Refining an antibody Fv against phenol hydroxylase

The target is phenol hydroxylase from Pseudomonadota, or possibly one domain of it: MMSKEKFLKYVHVTGLQSNKFIEFDFAIGDPLLYVELILPIDQFQVFCAKNKVLFLTPEQVKEVDYDRLKWRYGSPGELEEA

The starting binder is an antibody Fv: VH: EVQLQESGPSLVKPSQTLSLTCSVTGDSLTDDIWSWIRKFPGNKLEYMGYIYDDGETAYHPSLKSRISITRDTSKNQYYLQLNSVTTEDTATYYCARFFLDYWGQGTSVTVSS VL: DIVLTQSPATLSVTPGDSVSLSCRASQSVYYNLHWYQQKSHESPRLLIKYVSFRSSGIPSRFSGSGSGTDFTLSINSVETEDFGMYFCQQISPPLSTFGGGTKLEIK

Co-folded model of the target and the binder:
């Protein structure tokens, strides 16, 4: 139902730090409007359970990855037509 | 230490409902997400579904029409029901915590006419 | 569904050999890939989470690497207790899937 989408919480794991911490993006409602967080791996697992998180779909991962590349390197790989 | 243990029948007839119980100790069902996985003959693993801390569920699309995962938080147990079983549902069934860091020992279920 | 293809299906090795097990995903799974070991008559055991993070108690001879769609589990100097099945798993919606497994066997 449409009413539940406002409360959907998304996680996208972006890295491991020092083999102790999970770096991840956390978003409510829109995967592209995320905050970057870091938690110890045990606390990350608790965080995911408490927040009933959804890991990003393959399509969402592509969108976030492309958006992240755009911020770092400009519009990656897209052909501009003259 | 988190421990999970499956229990239920080892033999079910085709068209009947398979019902399994997972008993959890060392963690509360309301503090995590809890899963059912099965392993078919030939070593194929299938993630069947899971139940959130608030009782909401998510199921493998191929099982949606006949699977139900429920719980009893007062007993710290959660349950698998699989309706209308066929011989293709013969497998070892595992309960596990969502991140699969803790597994039960598994229970072998044969569906045979 | 995201399909995980593990290769080879079987590796026959002598203790002391170093080996690499492959897992390929049909679509990018970014860092959401885990590795499990299952010995005969045992439940699966989580080895590596999020591509390269060893689970608690896993010996350092196990390591994981890769990105996107191509992932590797490496075992340096295989020990006799390492023989068994190895599975990769992805955890992207709508539900996670497992690879078909690689059997690591003696000889």
């Amino acid at each position: 139902m449409m009413s539940k989408e406002k409360f959907l919480k998304y996680v996208h794991v972006t890295g491991l730090q020092s083999n102790k911490f999970i770096e991840f993006d956390f978003a409510i409602g829109d995967p592209l409007l995320y905050v970057e967080l870091i938690l110890p791996i045990d606390q990350f697992q608790v965080f995911c359970a408490k927040n009933k998180v959804l890991f990003l779909t393959p399509e969402q991962v592509k969108e976030v990855d492309y958006d992240r590349l755009k911020w770092r390197y400009g519009s990656p790989g897209e052909l501009e037509e003259a | 230490e988190v421990q999970l243990q499956e229990s239920g029948p080892s033999l079910v007839k085709p068209s009947q409902t398979l019902s399994l119980t997972c008993s959890v100790t060392g963690d509360s069902l309301t503090d995590d997400i809890w899963s059912w996985i099965r392993k078919f003959p030939g070593n194929k693993l299938e993630y069947m579904g899971y139940i959130y801390d608030d009782g909401e569920t998510a199921y493998h699309p191929s099982l949606k029409s006949r699977i139900s995962i429920t719980r009893d938080t007062s007993k710290n147990q959660y349950y698998l029901q699989l309706n209308s079983v066929t011989t293709e549902d013969t497998a070892t069934y595992y309960c596990a915590r969502f991140f699969l860091d803790y597994w039960g020992q598994g229970t072998s279920v044969t569906v045979s006419s | 569904d995201i399909v995980l293809t593990q290769s080879p299906a079987t590796l026959s090795v002598t203790p002391g050999d170093s080996v690499s097990l492959s897992c390929r995903a049909s679509q990018s799974v970014y860092y959401n890939l885990h590795w499990y070991q299952q010995k005969s008559h045992e439940s699966p055991r989580l080895l590596i989470k999020y591509v390269s993070f060893r689970s608690s108690g896993i010996p350092s001879r196990f390591s994981g690497s890769g990105s996107g769609t191509d992932f590797t589990l490496s075992i340096n100097s295989v020990e006799t207790e390492d023989f068994g099945m190895y599975f990769c798993q992805q955890i992207s919606p709508p539900l996670s899937t497992f690879g078909g497994g690689t059997k690591l066997e003696i000889k």

Residues are numbered sequentially along each chain, not by an antibody scheme. Every structure and outcome here reflects a prediction model's view of the interface, and none is a laboratory measurement.

The site combines target helices, including the stretch around I41, Q45 and A49, with strands carrying V13, L16 and I22 and a loop carrying K52 and F55. Light-chain Y50 and F53 cover a largely hydrophobic patch around target L16 and I41, while the third light-chain loop meets target F55. The heavy chain reaches target A49 and K52. Each step alters the template, meaning the best design so far.

The first step combines heavy-chain A58V and F99Y, and predicted affinity rises. Heavy-chain position 58 has no stable contact with the target before or after. In CDR-H3, F99 lies against target Q45, C48 and F55, whereas the tyrosine rests on target A49. Light-chain Y50 also gains contact with target F55, and heavy-chain D54 stops packing against target K52. The effects of the swaps cannot be separated here, and both enter the template.

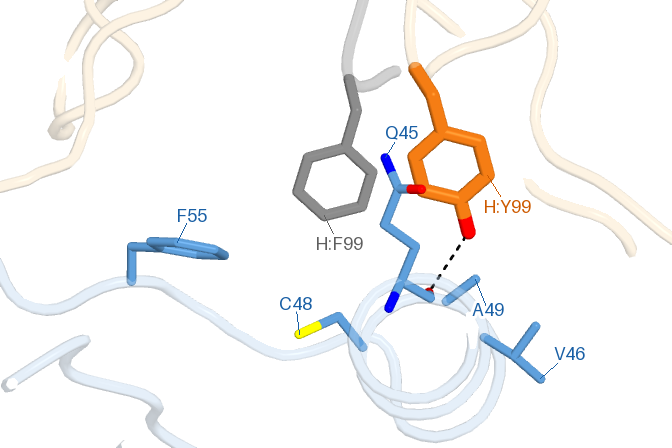
Heavy-chain F99Y beside target Q45, C48, A49 and F55, with the old side chain gray, the new one orange and target residues blue. The close-ups each come from a single predicted structure, whose polar contacts are dashed; the discussion ignores those that don't recur across predictions.

Light-chain Y30S, in CDR-L1, is predicted to boost binding greatly. The tyrosine packs against target H12 and V61 and hydrogen-bonds to target D65, while the serine only grazes target H12, V13 and V61. Light-chain Y50 also loses contact with target V13. These losses do not explain the gain, though the bulky ring may hinder the seating of the rest of the Fv. The serine is kept.

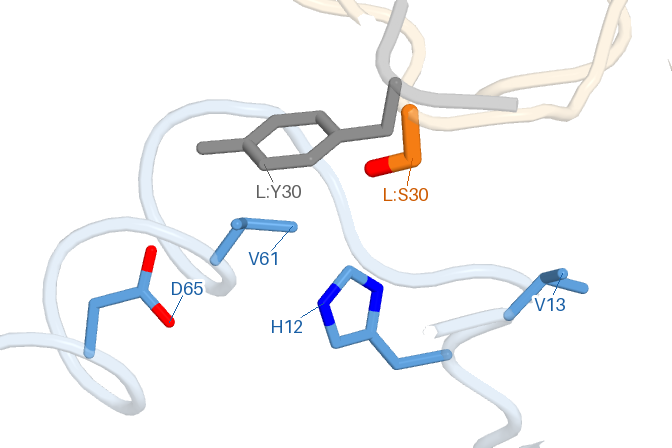
Light-chain Y30S with target H12, V13, V61 and D65.

With light-chain S92L, in CDR-L3, predicted affinity falls sharply. The serine merely brushes target L56, whereas the leucine packs against target P58, and light-chain S30 gains a hydrogen bond to the backbone of target V13. The added contacts give no reason for the loss. One possibility is that the loop, in this template, accommodates a larger side chain poorly. The swap is discarded.

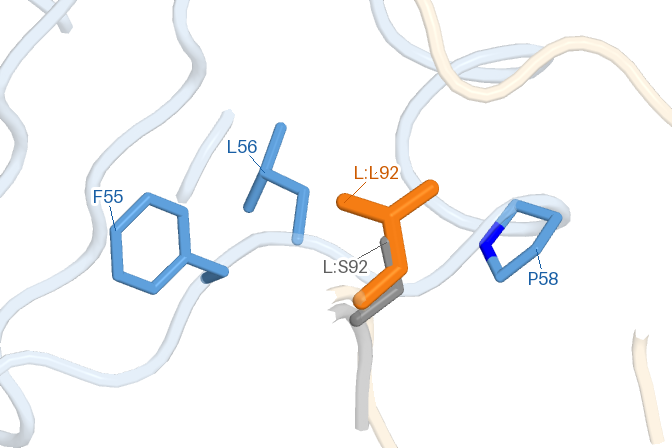
Light-chain S92L with target F55, L56 and P58.

Heavy-chain I33P, in CDR-H1, is predicted to be beneficial. Both side chains rest on target A49, so the differences lie around them. Heavy-chain D53 gains a salt bridge to target K50, heavy-chain E56 packs against target K52, and heavy-chain F98 reaches target A49, although heavy-chain Y99 loses a hydrogen bond to the backbone of target Q45. Proline restricts the backbone and takes up less room, which may help the neighboring loops settle. It joins the template.

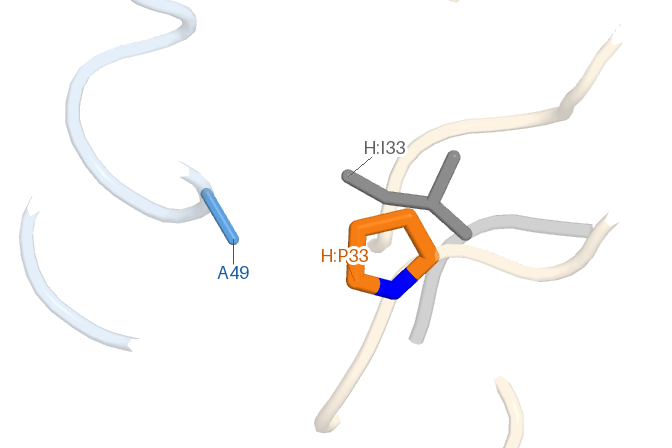
Heavy-chain I33P with target A49.

In the same loop, heavy-chain D31S leaves predicted affinity about level. The aspartate residue hydrogen-bonds to target K50 through its backbone, while the serine makes only glancing contact. Light-chain V51 also slips off target L16. The acidic side chain appears dispensable despite the nearby lysine, but the swap brings no gain, and the template keeps D31.

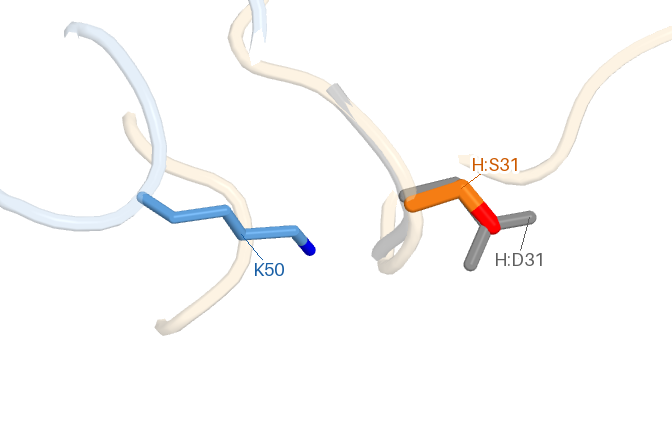
Heavy-chain D31S with target K50.

The next step pairs light-chain I91T with S92L, and the design is predicted to bind more tightly. The isoleucine packs against target F55, which the smaller threonine hardly reaches, and the leucine again meets target P58. A swap that was strongly deleterious in an earlier prediction is thus part of a gain. Trimming position 91 may make room for the leucine, but I91T is not tested alone, and the template has also acquired heavy-chain P33 in between. Both swaps are carried forward.

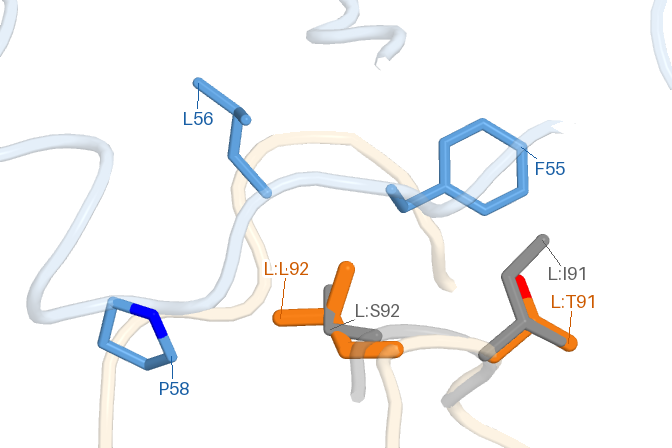
Light-chain I91T and S92L with target F55, L56 and P58.

Light-chain P93Q is predicted to be neutral. The proline sits against target F55 and T57, while the glutamine finds no lasting partner. Light-chain Q27 and L92 lose target P58, and light-chain Y50 loses target V13, a contact that comes and goes between models. In return, heavy-chain Y99 meets target V46 and light-chain S30 hydrogen-bonds to the backbone of target V13. The gains may offset the losses, and the proline stays.

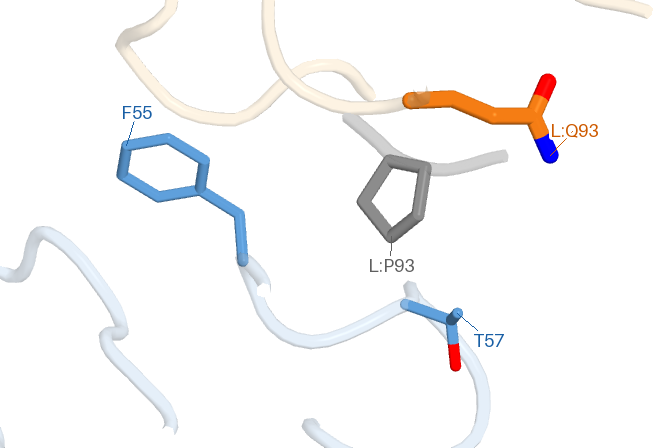
Light-chain P93Q with target F55 and T57.

Heavy-chain Y99F restores the starting residue, with little change in predicted affinity. Either ring lies against target Q45 and A49, so the hydroxyl seems unimportant in this template. That casts doubt on F99Y as the source of the first gain, without establishing A58V as the cause, since other positions have changed. The template retains Y99.

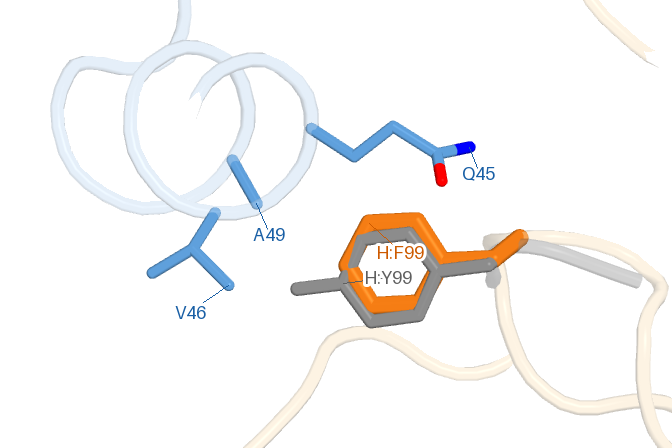
Heavy-chain Y99F with target Q45, V46 and A49.

The framework swap light-chain K49N is predicted neither to boost nor to diminish binding. The lysine packs against target I41 and Q45, forms a salt bridge with target D42 and hydrogen-bonds to target Q45. The shorter asparagine only skims target I41 and Q45. The lysine's polar bonds may do little more than repay the cost of shedding water and ordering a flexible side chain. The template is unchanged.

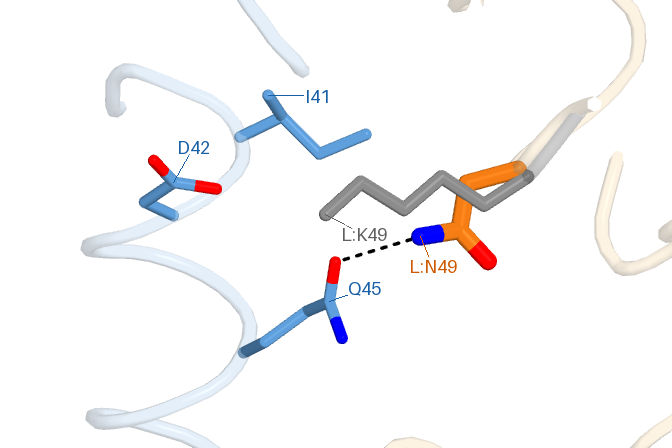
Light-chain K49N with target I41, D42 and Q45.

Together, heavy-chain Y52F and light-chain L92Q are predicted to diminish binding severely. The phenylalanine preserves the tyrosine's packing against target K52. The glutamine trades the leucine's contact with target P58 for a hydrogen bond to the backbone of target L56, and light-chain Y50 loses target V13. A polar amide may be a poor substitute beside the nonpolar proline ring, but the missing tyrosine hydroxyl could also contribute. Neither swap is kept.

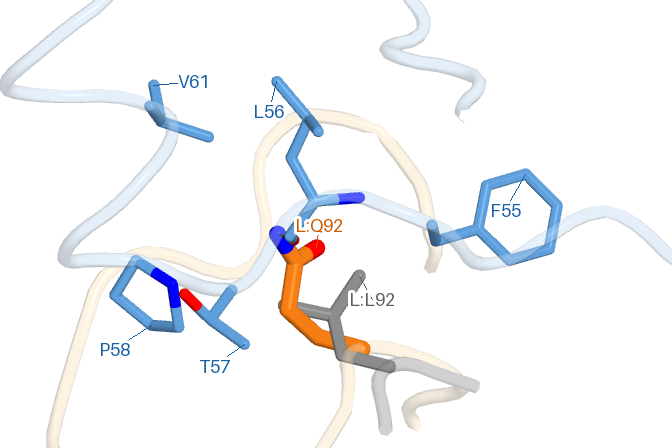
Light-chain L92Q with target F55, L56, T57, P58 and V61.

With light-chain N32D and V51N, the design is predicted to bind more weakly. Position 32 still lies against target F55 and position 51 against target L16, so the contacts alone do not explain the result. Both target partners are hydrophobic, and placing a charge beside one and an amide beside the other may carry a desolvation cost. Either swap could be responsible, and both are dropped.

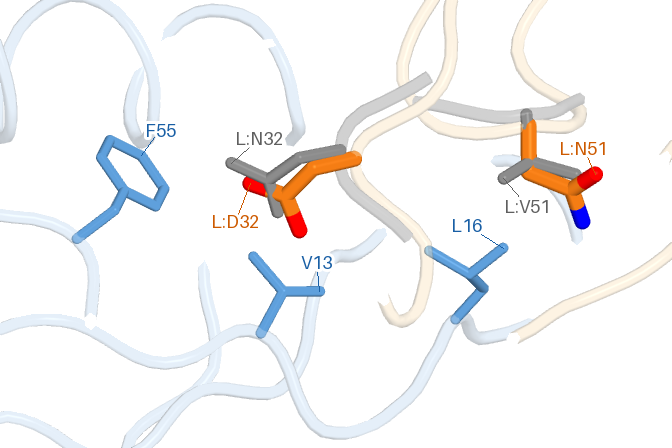
Light-chain N32D and V51N with target V13, L16 and F55.

Heavy-chain Y52G, in CDR-H2, is predicted to be deleterious. Glycine cannot replace the ring's packing against target K52, and the salt bridge from heavy-chain E56 to that lysine disappears too. The ring probably supports the hydrocarbon stem of the lysine, holding its charged tip near the acid. The tyrosine stays.

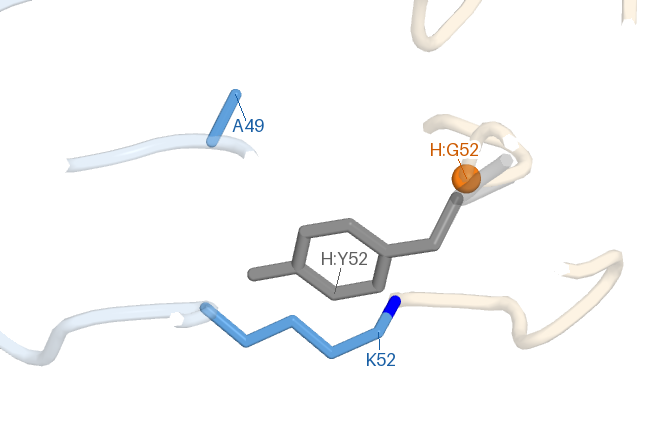
Heavy-chain Y52G with target A49 and K52.

When heavy-chain Y52N is combined with light-chain N32G, predicted affinity falls steeply. The new asparagine scarcely reaches target K52, the glycine gives up contact with target F55, and heavy-chain P33 loses target A49. This fits the value of a ring at heavy-chain 52, although the loss cannot be divided between the swaps. The template stands.

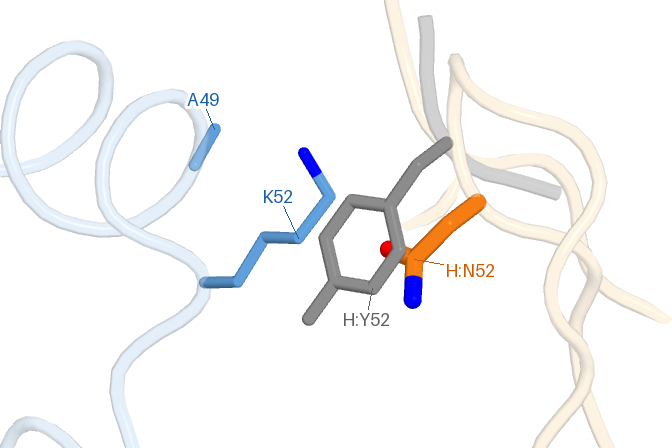
Heavy-chain Y52N with target A49 and K52.

Light-chain S52L and L92P together are predicted to diminish binding. In CDR-L2, the new leucine packs against target L16, which the serine only brushes. In CDR-L3, the proline meets target F55 instead of P58. Light-chain S30 gains a hydrogen bond to the backbone of target V13, but light-chain Q27, K49 and Y50 lose packing against target P58, Q45 and V13, respectively. Proline may reshape its loop unfavorably, though its effect is not isolated. The pair is set aside.

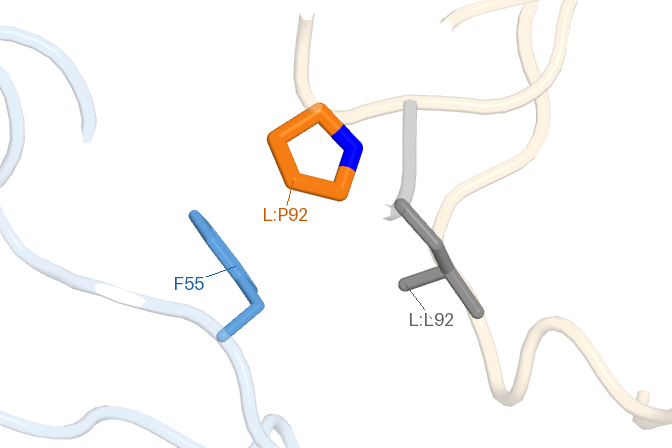
Light-chain L92P with target F55, with the old binder laid onto the new pose.

After heavy-chain F98G, in CDR-H3, predicted affinity holds roughly steady. The phenylalanine rests on target A49, and the glycine has no stable contact. Heavy-chain P33 and Y99 also cover that small residue, which may make the ring redundant. The template keeps F98.

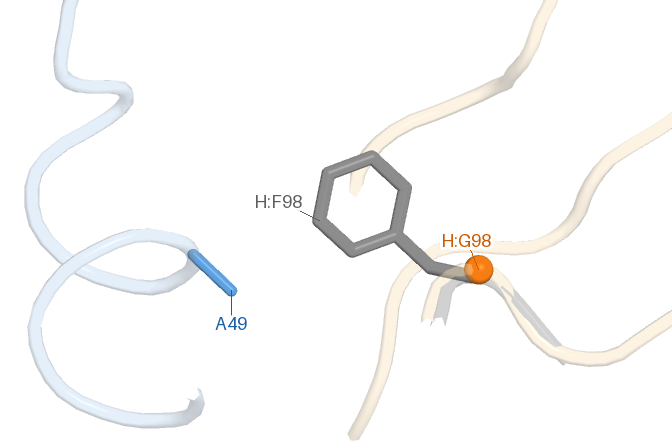
Heavy-chain F98G with target A49.

Light-chain N32R with Y50I is predicted to be strongly deleterious. The arginine keeps the asparagine's contact with target F55, and the isoleucine retains target I22, I41 and F44 but loses V13. Light-chain Y31 also comes away from target T14 and G15, and light-chain K49 loses its hydrogen bond to target Q45. A long, charged side chain may crowd this region, or isoleucine may fill the hydrophobic patch less well than a ring. Neither is adopted.

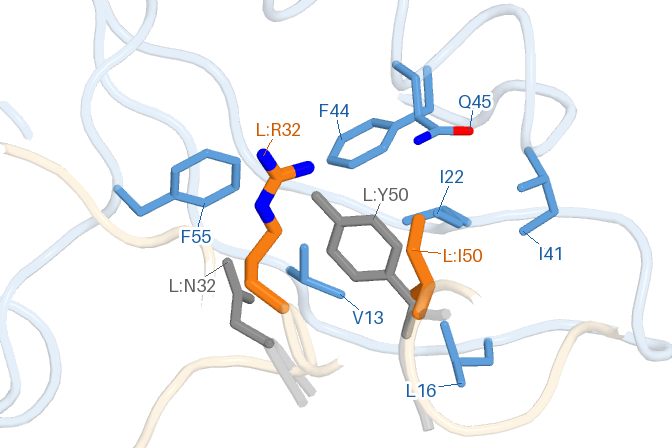
Light-chain N32R and Y50I with target V13, I22, I41, F44 and F55.

The best design carries heavy-chain I33P, A58V and F99Y with light-chain Y30S, I91T and S92L. It is predicted to bind far more tightly than the starting Fv, and its interface is modelled with confidence.

Its sequence is: VH: EVQLQESGPSLVKPSQTLSLTCSVTGDSLTDDPWSWIRKFPGNKLEYMGYIYDDGETVYHPSLKSRISITRDTSKNQYYLQLNSVTTEDTATYYCARFYLDYWGQGTSVTVSS VL: DIVLTQSPATLSVTPGDSVSLSCRASQSVSYNLHWYQQKSHESPRLLIKYVSFRSSGIPSRFSGSGSGTDFTLSINSVETEDFGMYFCQQTLPPLSTFGGGTKLEIK

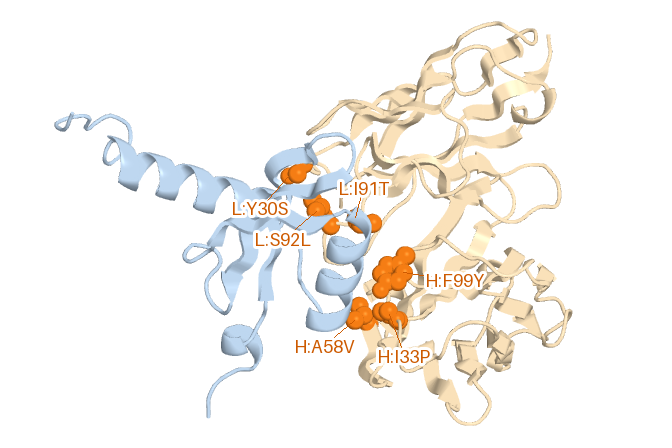
The whole final complex, with the target pale blue, the binder pale orange and side chains that differ from the start as orange spheres.

The predictions favor a light chain that covers the target's hydrophobic surface. In the best model, aromatic light-chain Y50 and F53 span target V13, L16, I22, I41 and F44, and light-chain Y31 follows the target strand from V13 to L16. Nonpolar light-chain V51 meets target L16, and uncharged light-chain N32 meets target F55, though these two and Y50 are tested only in paired swaps. Small serine is strongly preferred to tyrosine at light-chain 30. Leucine at light-chain 92, facing target P58, is favored in the company of light-chain T91 and heavy-chain P33.

On the heavy chain, the predictions favor proline at 33 against target A49 and a ring at 52 against target K52, with acidic heavy-chain D53, D54 and E56 pairing with target K50 and K52. Either tyrosine or phenylalanine serves at heavy-chain 99, and heavy-chain 31 and 98 and light-chain 49 and 93 each tolerate the swap tried. The models argue against removing the ring at heavy-chain 52 and, with less certainty about the cause, against placing light-chain L92 beside I91. Paired swaps also counsel against charge or glycine at light-chain 32, a polar residue at light-chain 51, loss of the ring at light-chain 50, and glutamine or proline at light-chain 92.